# A minibinder interface on human fibroblast growth factor 10

Target, fibroblast growth factor 10 (FGF10): QALGQDMVSPEATNSSSSSFSSPSSAGRHVRSYNHLQGDVRWRKLFSFTKYFLKIEKNGKVSGTKKENCPYSILEITSVEIGVVAVKAINSNYYLAMNKKGKLYGSKEFNNDCKLKERIEENGYNTYASFNWQHNGRQMYVALNGKGAPRRGQKTRRKNTSAHFLPMVVHS

Starting binder, 66 residues: QKEKSRKRLKKLKERLAKLREQGLESNFSELMEIYKEFQDIMEESGEMTDEHRELMREFREFFQRQ

Folding the sequences together gives this model.
Amino acid sequence: QALGQDMVSPEATNSSSSSFSSPSSAGRHVRSYNHLQGDVRWRKLFSFTKYFLKIEKNGKVSGTKKENCPYSILEITSVEIGVVAVKAINSNYYLAMNKKGKLYGSKEFNNDCKLKERIEENGYNTYASFNWQHNGRQMYVALNGKGAPRRGQKTRRKNTSAHFLPMVVHS
Amino acid sequence: QKEKSRKRLKKLKERLAKLREQGLESNFSELMEIYKEFQDIMEESGEMTDEHRELMREFREFFQRQ
């Protein structure tokens, strides 16, 4: 149980006994040492249609051609093998797709926010809803030629409108 | 058509090599213009050649290095 509470997330919090009482000392998030964030990537997602994916303060998902848009800075966190959550840091929204295939920004992490991340043969990534399909087909995050989100029912894995290149964020 | 595309790709690779000598981070806008041209070349080609894969790998290494 001595998880090296200086470098690793300690298990003990005070509390719930045998148990999972964790010490109050620092929630695990607070005690996590930032340089150990190997599961977390800060990226911009640049679409084949030549837009950086963004989520603005109003929660709207769209694309921008501006290379310096702060709303296109995304934190990509692995949540399961091959599955990620994508969060726009400066607007504090998760990229989400609902059962009807609509892309939106969600303030809270939920099942709409789990996306299957895959590297396609052309070297780009696709992001498909982990939980939702349409008529047995996966639904993909996509931006059309005008930078507007496409409905998931209209997307296919091979459509380049669903292809994104993750780029590190430069200051 | 394929010869024209191959010449464009060769010139693009020369532009990229020159930018790399200057430091890719020194002119990110030029890098993005080079990459956008590469996207056009891939789209017009209609197929992924070995040259496309090699260049894509180089772009991925740069854009995803922290």

The site centers on a hydrophobic patch of target F46, F48, Y124, L165 and M167, bordered by the charged K50 and E67. The binder covers it with helices 2 and 3. All structures are computed, and so is each verdict on whether a change strengthens, weakens or maintains binding; nothing is measured.

Each step starts from the working design, the best so far, and its changes carry forward only where stated.

## The hydrophobic patch

Step 1 is Y35F/K36I. Binder Y35 lies against target F46, L165 and M167 and hydrogen-bonds to Y124; binder K36 touches target F46 and K50. The pair is predicted to be harmless but brings no gain. F35 replaces the hydrogen bond with packing, and I36 keeps only target F46, suggesting that the tyrosine hydroxyl is dispensable.

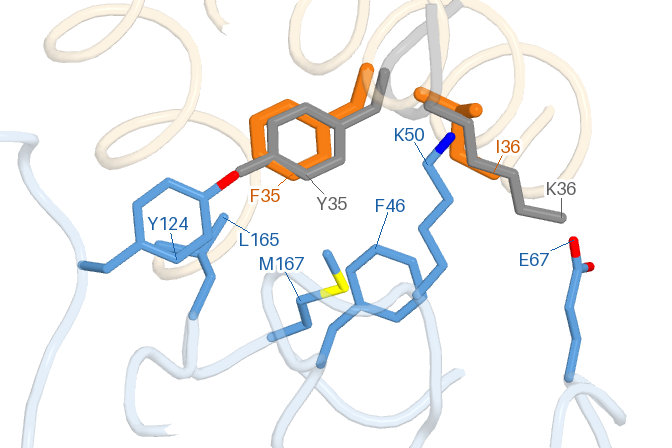
Y35F/K36I, with old side chains gray, new ones orange, and target residues, including F46, K50 and Y124, blue. Only one of the repeated predictions is pictured each time, with dashes for its possible hydrogen bonds; a bond that most other predictions lack is treated as absent in the text.

Step 2, Y35L/M56F/Q64N, alters the same tyrosine, binder M56, which rests on target G123, Y124 and L165, and binder Q64, which bonds to the target's P166 backbone. It ranks lower. L35 loses target Y124 and M167, F56 adds target N122, and N64 only grazes target V168. No single change can be blamed.

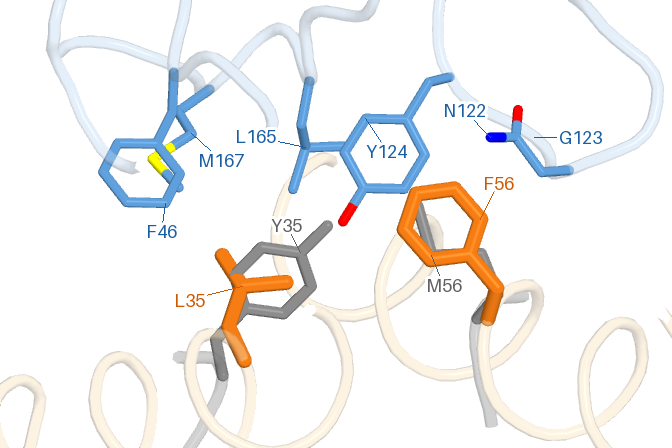
M56F and Y35L with target F46, Y124 and L165.

Step 3 is M32L/Q64N. Binder M32 sits against target F46, E67 and M167, while Q64 holds its backbone bond. The pair is predicted to be helpful and enters the working design. L32 additionally reaches target F52, and N64 bonds to both target R43 and the P166 backbone. A branched hydrophobe and a shorter amide may fit more closely here, though their contributions cannot be separated.

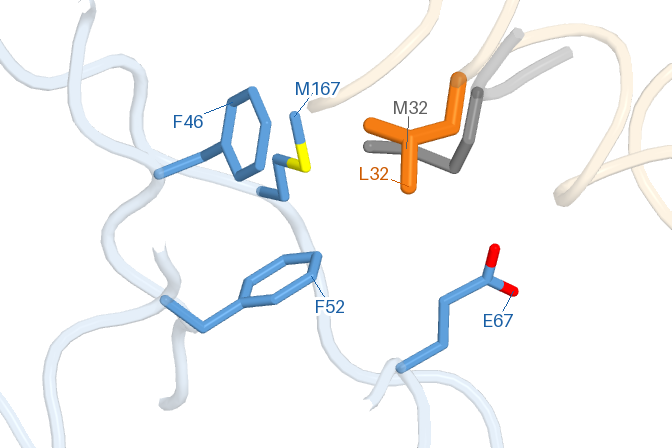
M32L among target F46, F52, E67 and M167.

## The charged rim

Step 4, D40S/N64Q, replaces binder D40, salt-bridged to target K50, and the asparagine bonded to target R43 and P166. The result is predicted to bind worse. S40 offers target K50 only a neutral hydrogen bond, and Q64 misses target R43. Either loss could matter.

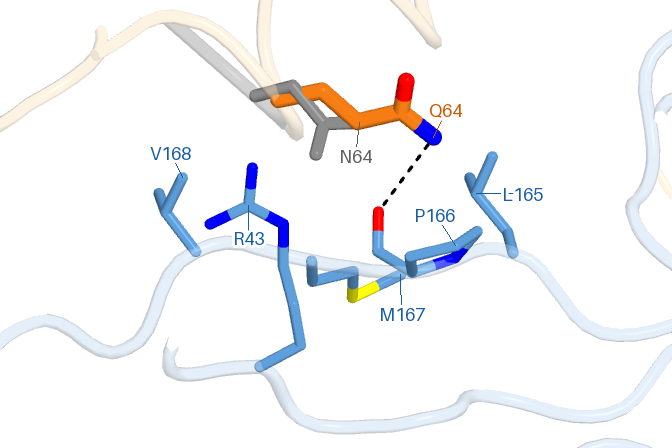
N64Q beside target R43 and P166.

Step 5 is F28E/K36I. Binder F28 contacts target E67, M167 and H170, and binder K36 lies along target F46 and K50. This design ranks far lower. E28 retains only target H170, I36 only target F46, and binder S29 loses its bond to target E67. An acid near E67 may be repelled, at a cost that could depend on the accompanying changes.

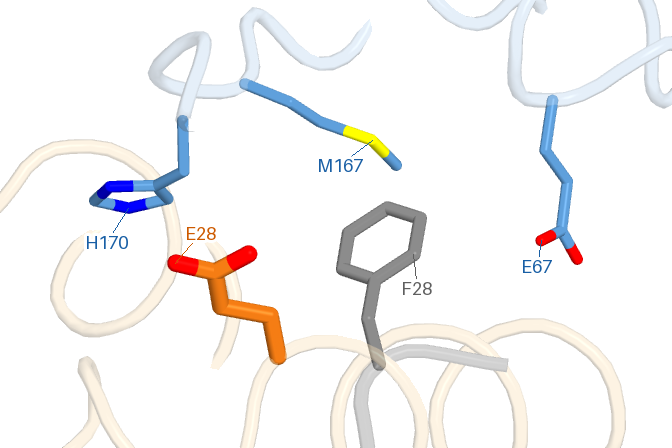
F28E with target E67, M167 and H170.

Step 6, D40S/R53H, changes the salt-bridging aspartate and binder R53, which just brushes target E121. It is predicted to be harmful. H53 stays equally peripheral, so trading the salt bridge to target K50 for a hydrogen bond is the likelier cause.

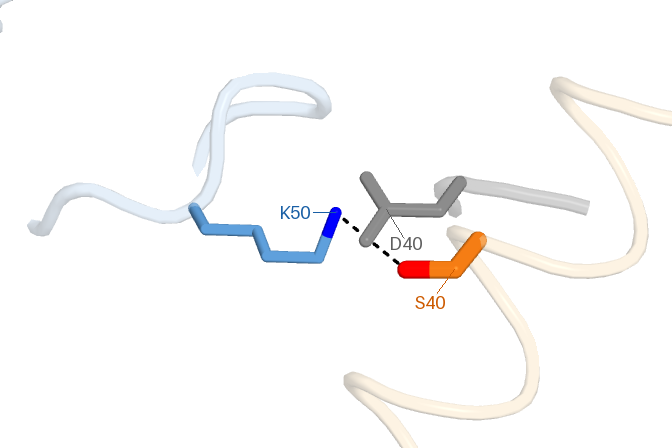
D40S facing target K50.

Step 7 is A17E/K36I/R53H. In the binder, A17 has no lasting target contact, K36 touches target F46 and K50, and R53 skims target E121. The combination ranks slightly lower. E17 stays clear, I36 keeps both partners and H53 settles against E121. The small cost may be indirect, since binder Q39 rearranges and binder M42 leaves target Y124.

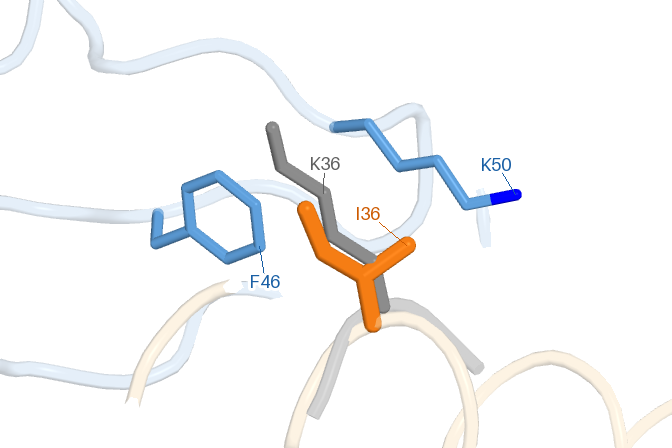
K36I beside target F46 and K50.

## Helix 3 and the surface around target Y124

Step 8, K36I/R53F/M56F, changes binder residues facing, respectively, target F46 and K50, target E121, and target G123, Y124 and L165. It is predicted to bind worse. The binder shifts, and both new rings meet the target's N-terminal residues, Q1 to L3. These contacts apparently fail to offset lost packing, such as that of binder Y35 on target Y124.

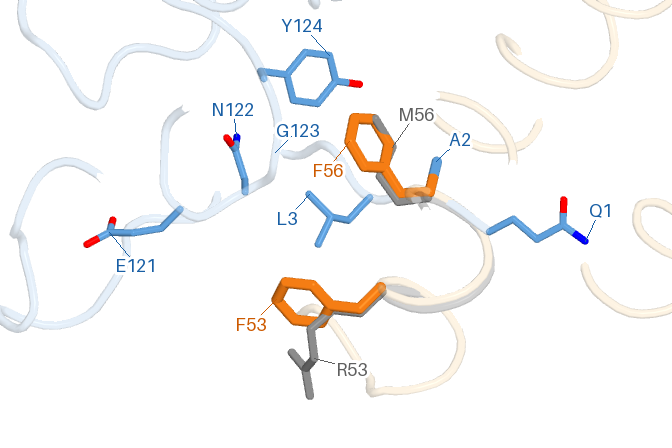
M56F and R53F with target Q1, A2, L3 and Y124, the old binder overlaid on the new pose.

Step 9 is E21A/F28E/M42I/M56G. Binder E21 lies outside the interface, F28 touches target E67, M167 and H170, and binder M42 and M56 both meet target Y124. The rank is about unchanged, so the working design stands. E28 bonds to target H170, I42 touches target M7 and F48, and the G56 backbone pairs with target G4 and Q5. The new N-terminal contacts may compensate for lost side-chain packing.

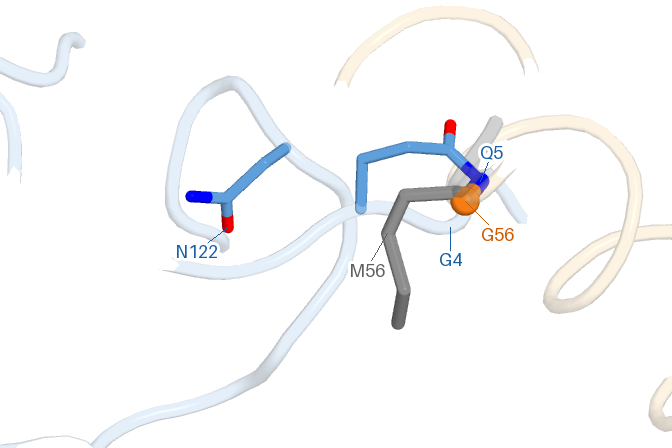
M56G with target G4, Q5 and N122, the old binder overlaid on the new pose.

Step 10, M42D/M56S/N64I, replaces both binder methionines on target Y124 and the amide bonded to target R43 and P166. It is predicted to be very harmful. D42 hardly reaches target F48, S56 bonds to the target's N122 backbone, and I64 merely leans on P166. A charge beside aromatic rings and the loss of the amide's bonds are both plausible causes.

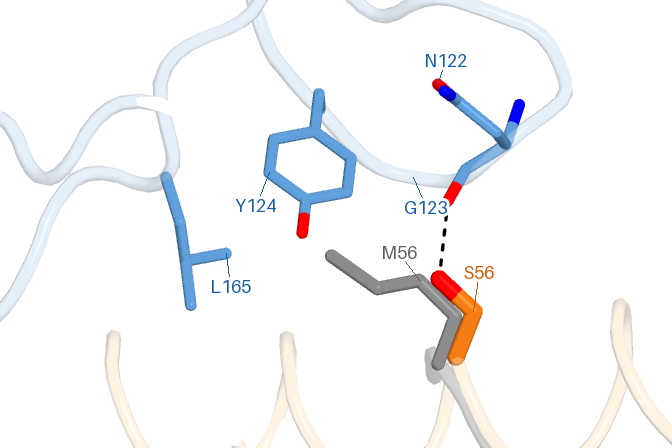
M56S with target N122, G123, Y124 and L165.

Step 11 is D40S/M56F, at the salt bridge to target K50 and the methionine on target G123, Y124 and L165. It ranks far lower. S40 hydrogen-bonds to K50 and F56 keeps the methionine's partners, while binder R60 loses packing on G123. These modest differences do not explain so large a drop.

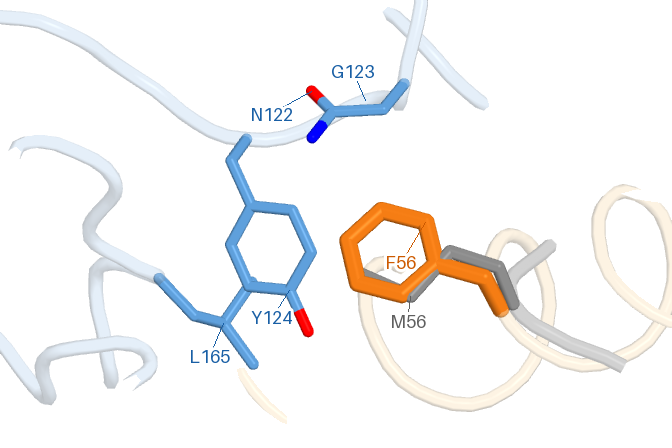
M56F with target G123, Y124 and L165, the old binder overlaid on the new pose.

Step 12 is Q39V/R60V. Binder Q39 bonds to the target's S47 backbone, and binder R60 to target G123 and N125. The pair is predicted to bind slightly worse. The valines cannot make those bonds, but V39 still touches target F48 and K50, and V60 target G123 and L165, which may limit the damage.

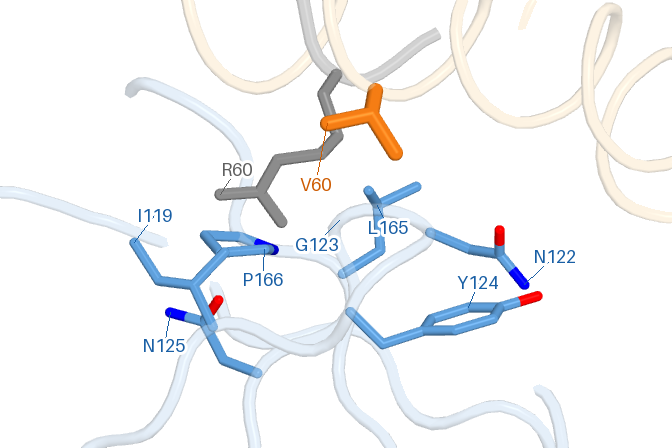
R60V with target I119, G123, N125 and L165.

## The face of helix 2 and its neighbors

Step 13, Y35R/Q39D, changes binder Y35, on target F46, Y124 and L165, and binder Q39, on target S47, F48 and K50. It ranks far lower. No reliable placement of the binder emerges, so new contacts cannot be read. Burying charges against the hydrophobic patch is a likely problem.

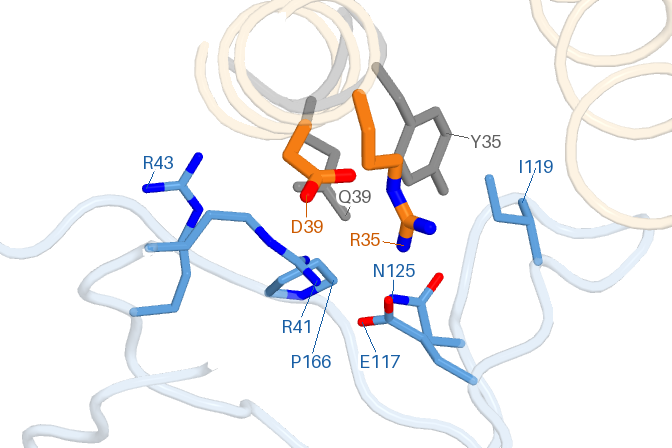
Y35R/Q39D with target R41, R43, E117 and I119, the old binder overlaid on the new pose.

Step 14 is Q39T/D40T/M42V/F63V. The old residues' target partners include, in order, S47, K50, Y124, and L165 with M167. The set is predicted to be harmless and is not adopted. T39 bonds to target Y124, T40 to target K50, V42 adds target F48, and V63 lies on target R43 and V168. Gains and losses seem to cancel.

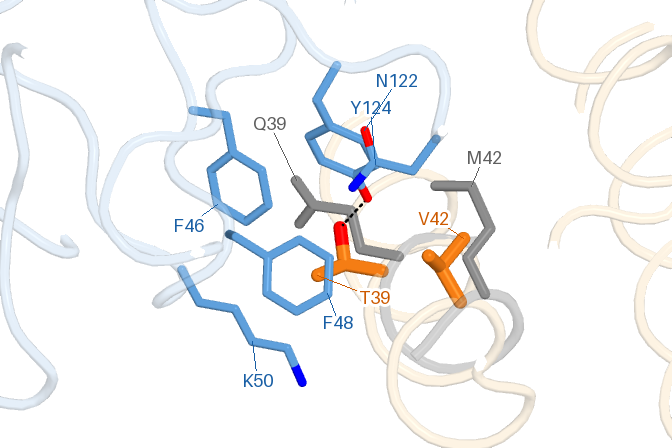
Q39T and M42V with target F48, K50 and Y124, the old binder overlaid on the new pose.

Step 15 is I34M/Y35L/M42I. Binder I34 makes no persistent target contact, Y35 touches target F46, Y124 and L165, and binder M42 touches Y124. The result ranks slightly higher and becomes the working design. M34 stays off the target, L35 keeps target F46 and L165, and I42 moves to target F48. Binder Q39 now meets Y124 and bonds to the F48 backbone, perhaps making up for the missing tyrosine.

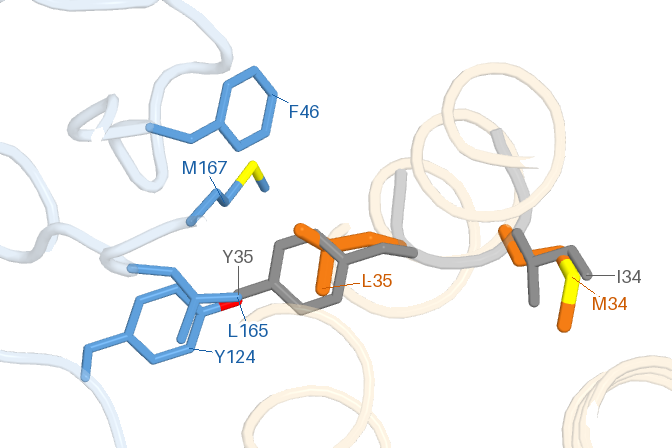
Y35L and I34M with target F46, Y124 and L165, the old binder overlaid on the new pose.

Step 16 is E25K/K36I/D40S/M56F. In the binder, E25 has no stable partner, K36 touches target F46 and K50, D40 pairs with K50, and M56 rests on target Y124 and L165. The set is predicted to be slightly helpful and is carried forward. K25 remains free, I36 keeps both contacts, S40 hydrogen-bonds to K50, and F56 adds target G123. Binder E43 takes over the salt bridge, which may be why D40S/M56F is tolerated here, unlike in step 11.

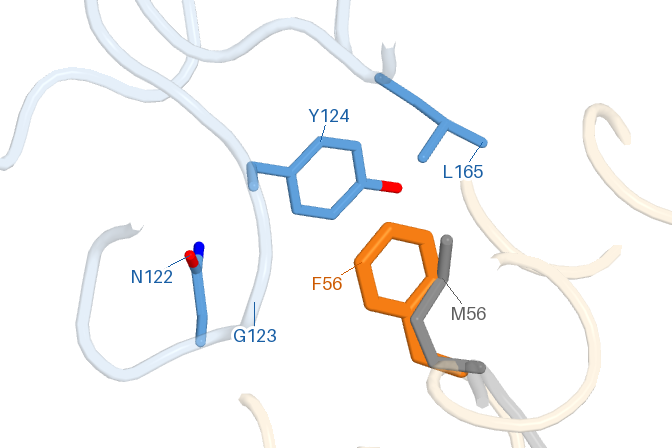
M56F against target G123, Y124 and L165.

Step 17, S40D/F56G, replaces the serine bonded to target K50 and the ring on target G123, Y124 and L165. It is predicted to bind slightly better and is kept. Binder D40 and E43 now both pair with K50. G56 scarcely meets the target, but binder R53 and R57 engage target E121. The restored charge, a closer approach of helix 3, or both may account for the gain.

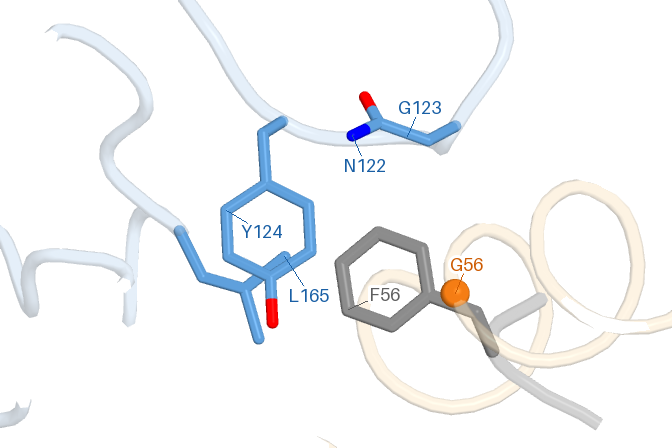
F56G with target N122, G123, Y124 and L165.

## The whole interface

The best design carries E25K/M32L/I34M/Y35L/K36I/M42I/M56G/Q64N. It ranks far higher than the start, and its interface is predicted with confidence.

Final binder: QKEKSRKRLKKLKERLAKLREQGLKSNFSELLEMLIEFQDIIEESGEMTDEHRELGREFREFFNRQ

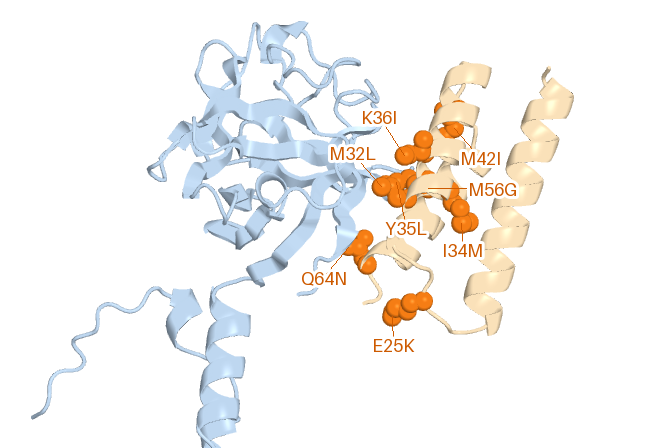
The final complex, with the target pale blue, the binder pale orange and side chains that differ from the start as orange spheres.

The predictions favor a hydrophobic face on helix 2: binder F28 and L32 at target F52, binder L35 and I36 at target F46, and binder I42 at target F48. Around it they favor polar side chains with specific partners. Binder Q39 bonds to the target's S47 and F48 backbone, binder acids 40 and 43 pair with target K50, binder R60 bonds to target G123 and N125, and binder N64 to target R43 and P166.

Binder F63 covers target L165 and M167, although valine is tolerated in one combination. Binder position 56 needs no large side chain, and its preference depends on context.

The predictions argue against charge at binder positions 35, 39 and 42, against replacing N64, and usually against removing the acid at 40. An acid at binder position 28 is risky. Because every step combines changes, these preferences are inferences, most dependable in the combinations where they appear.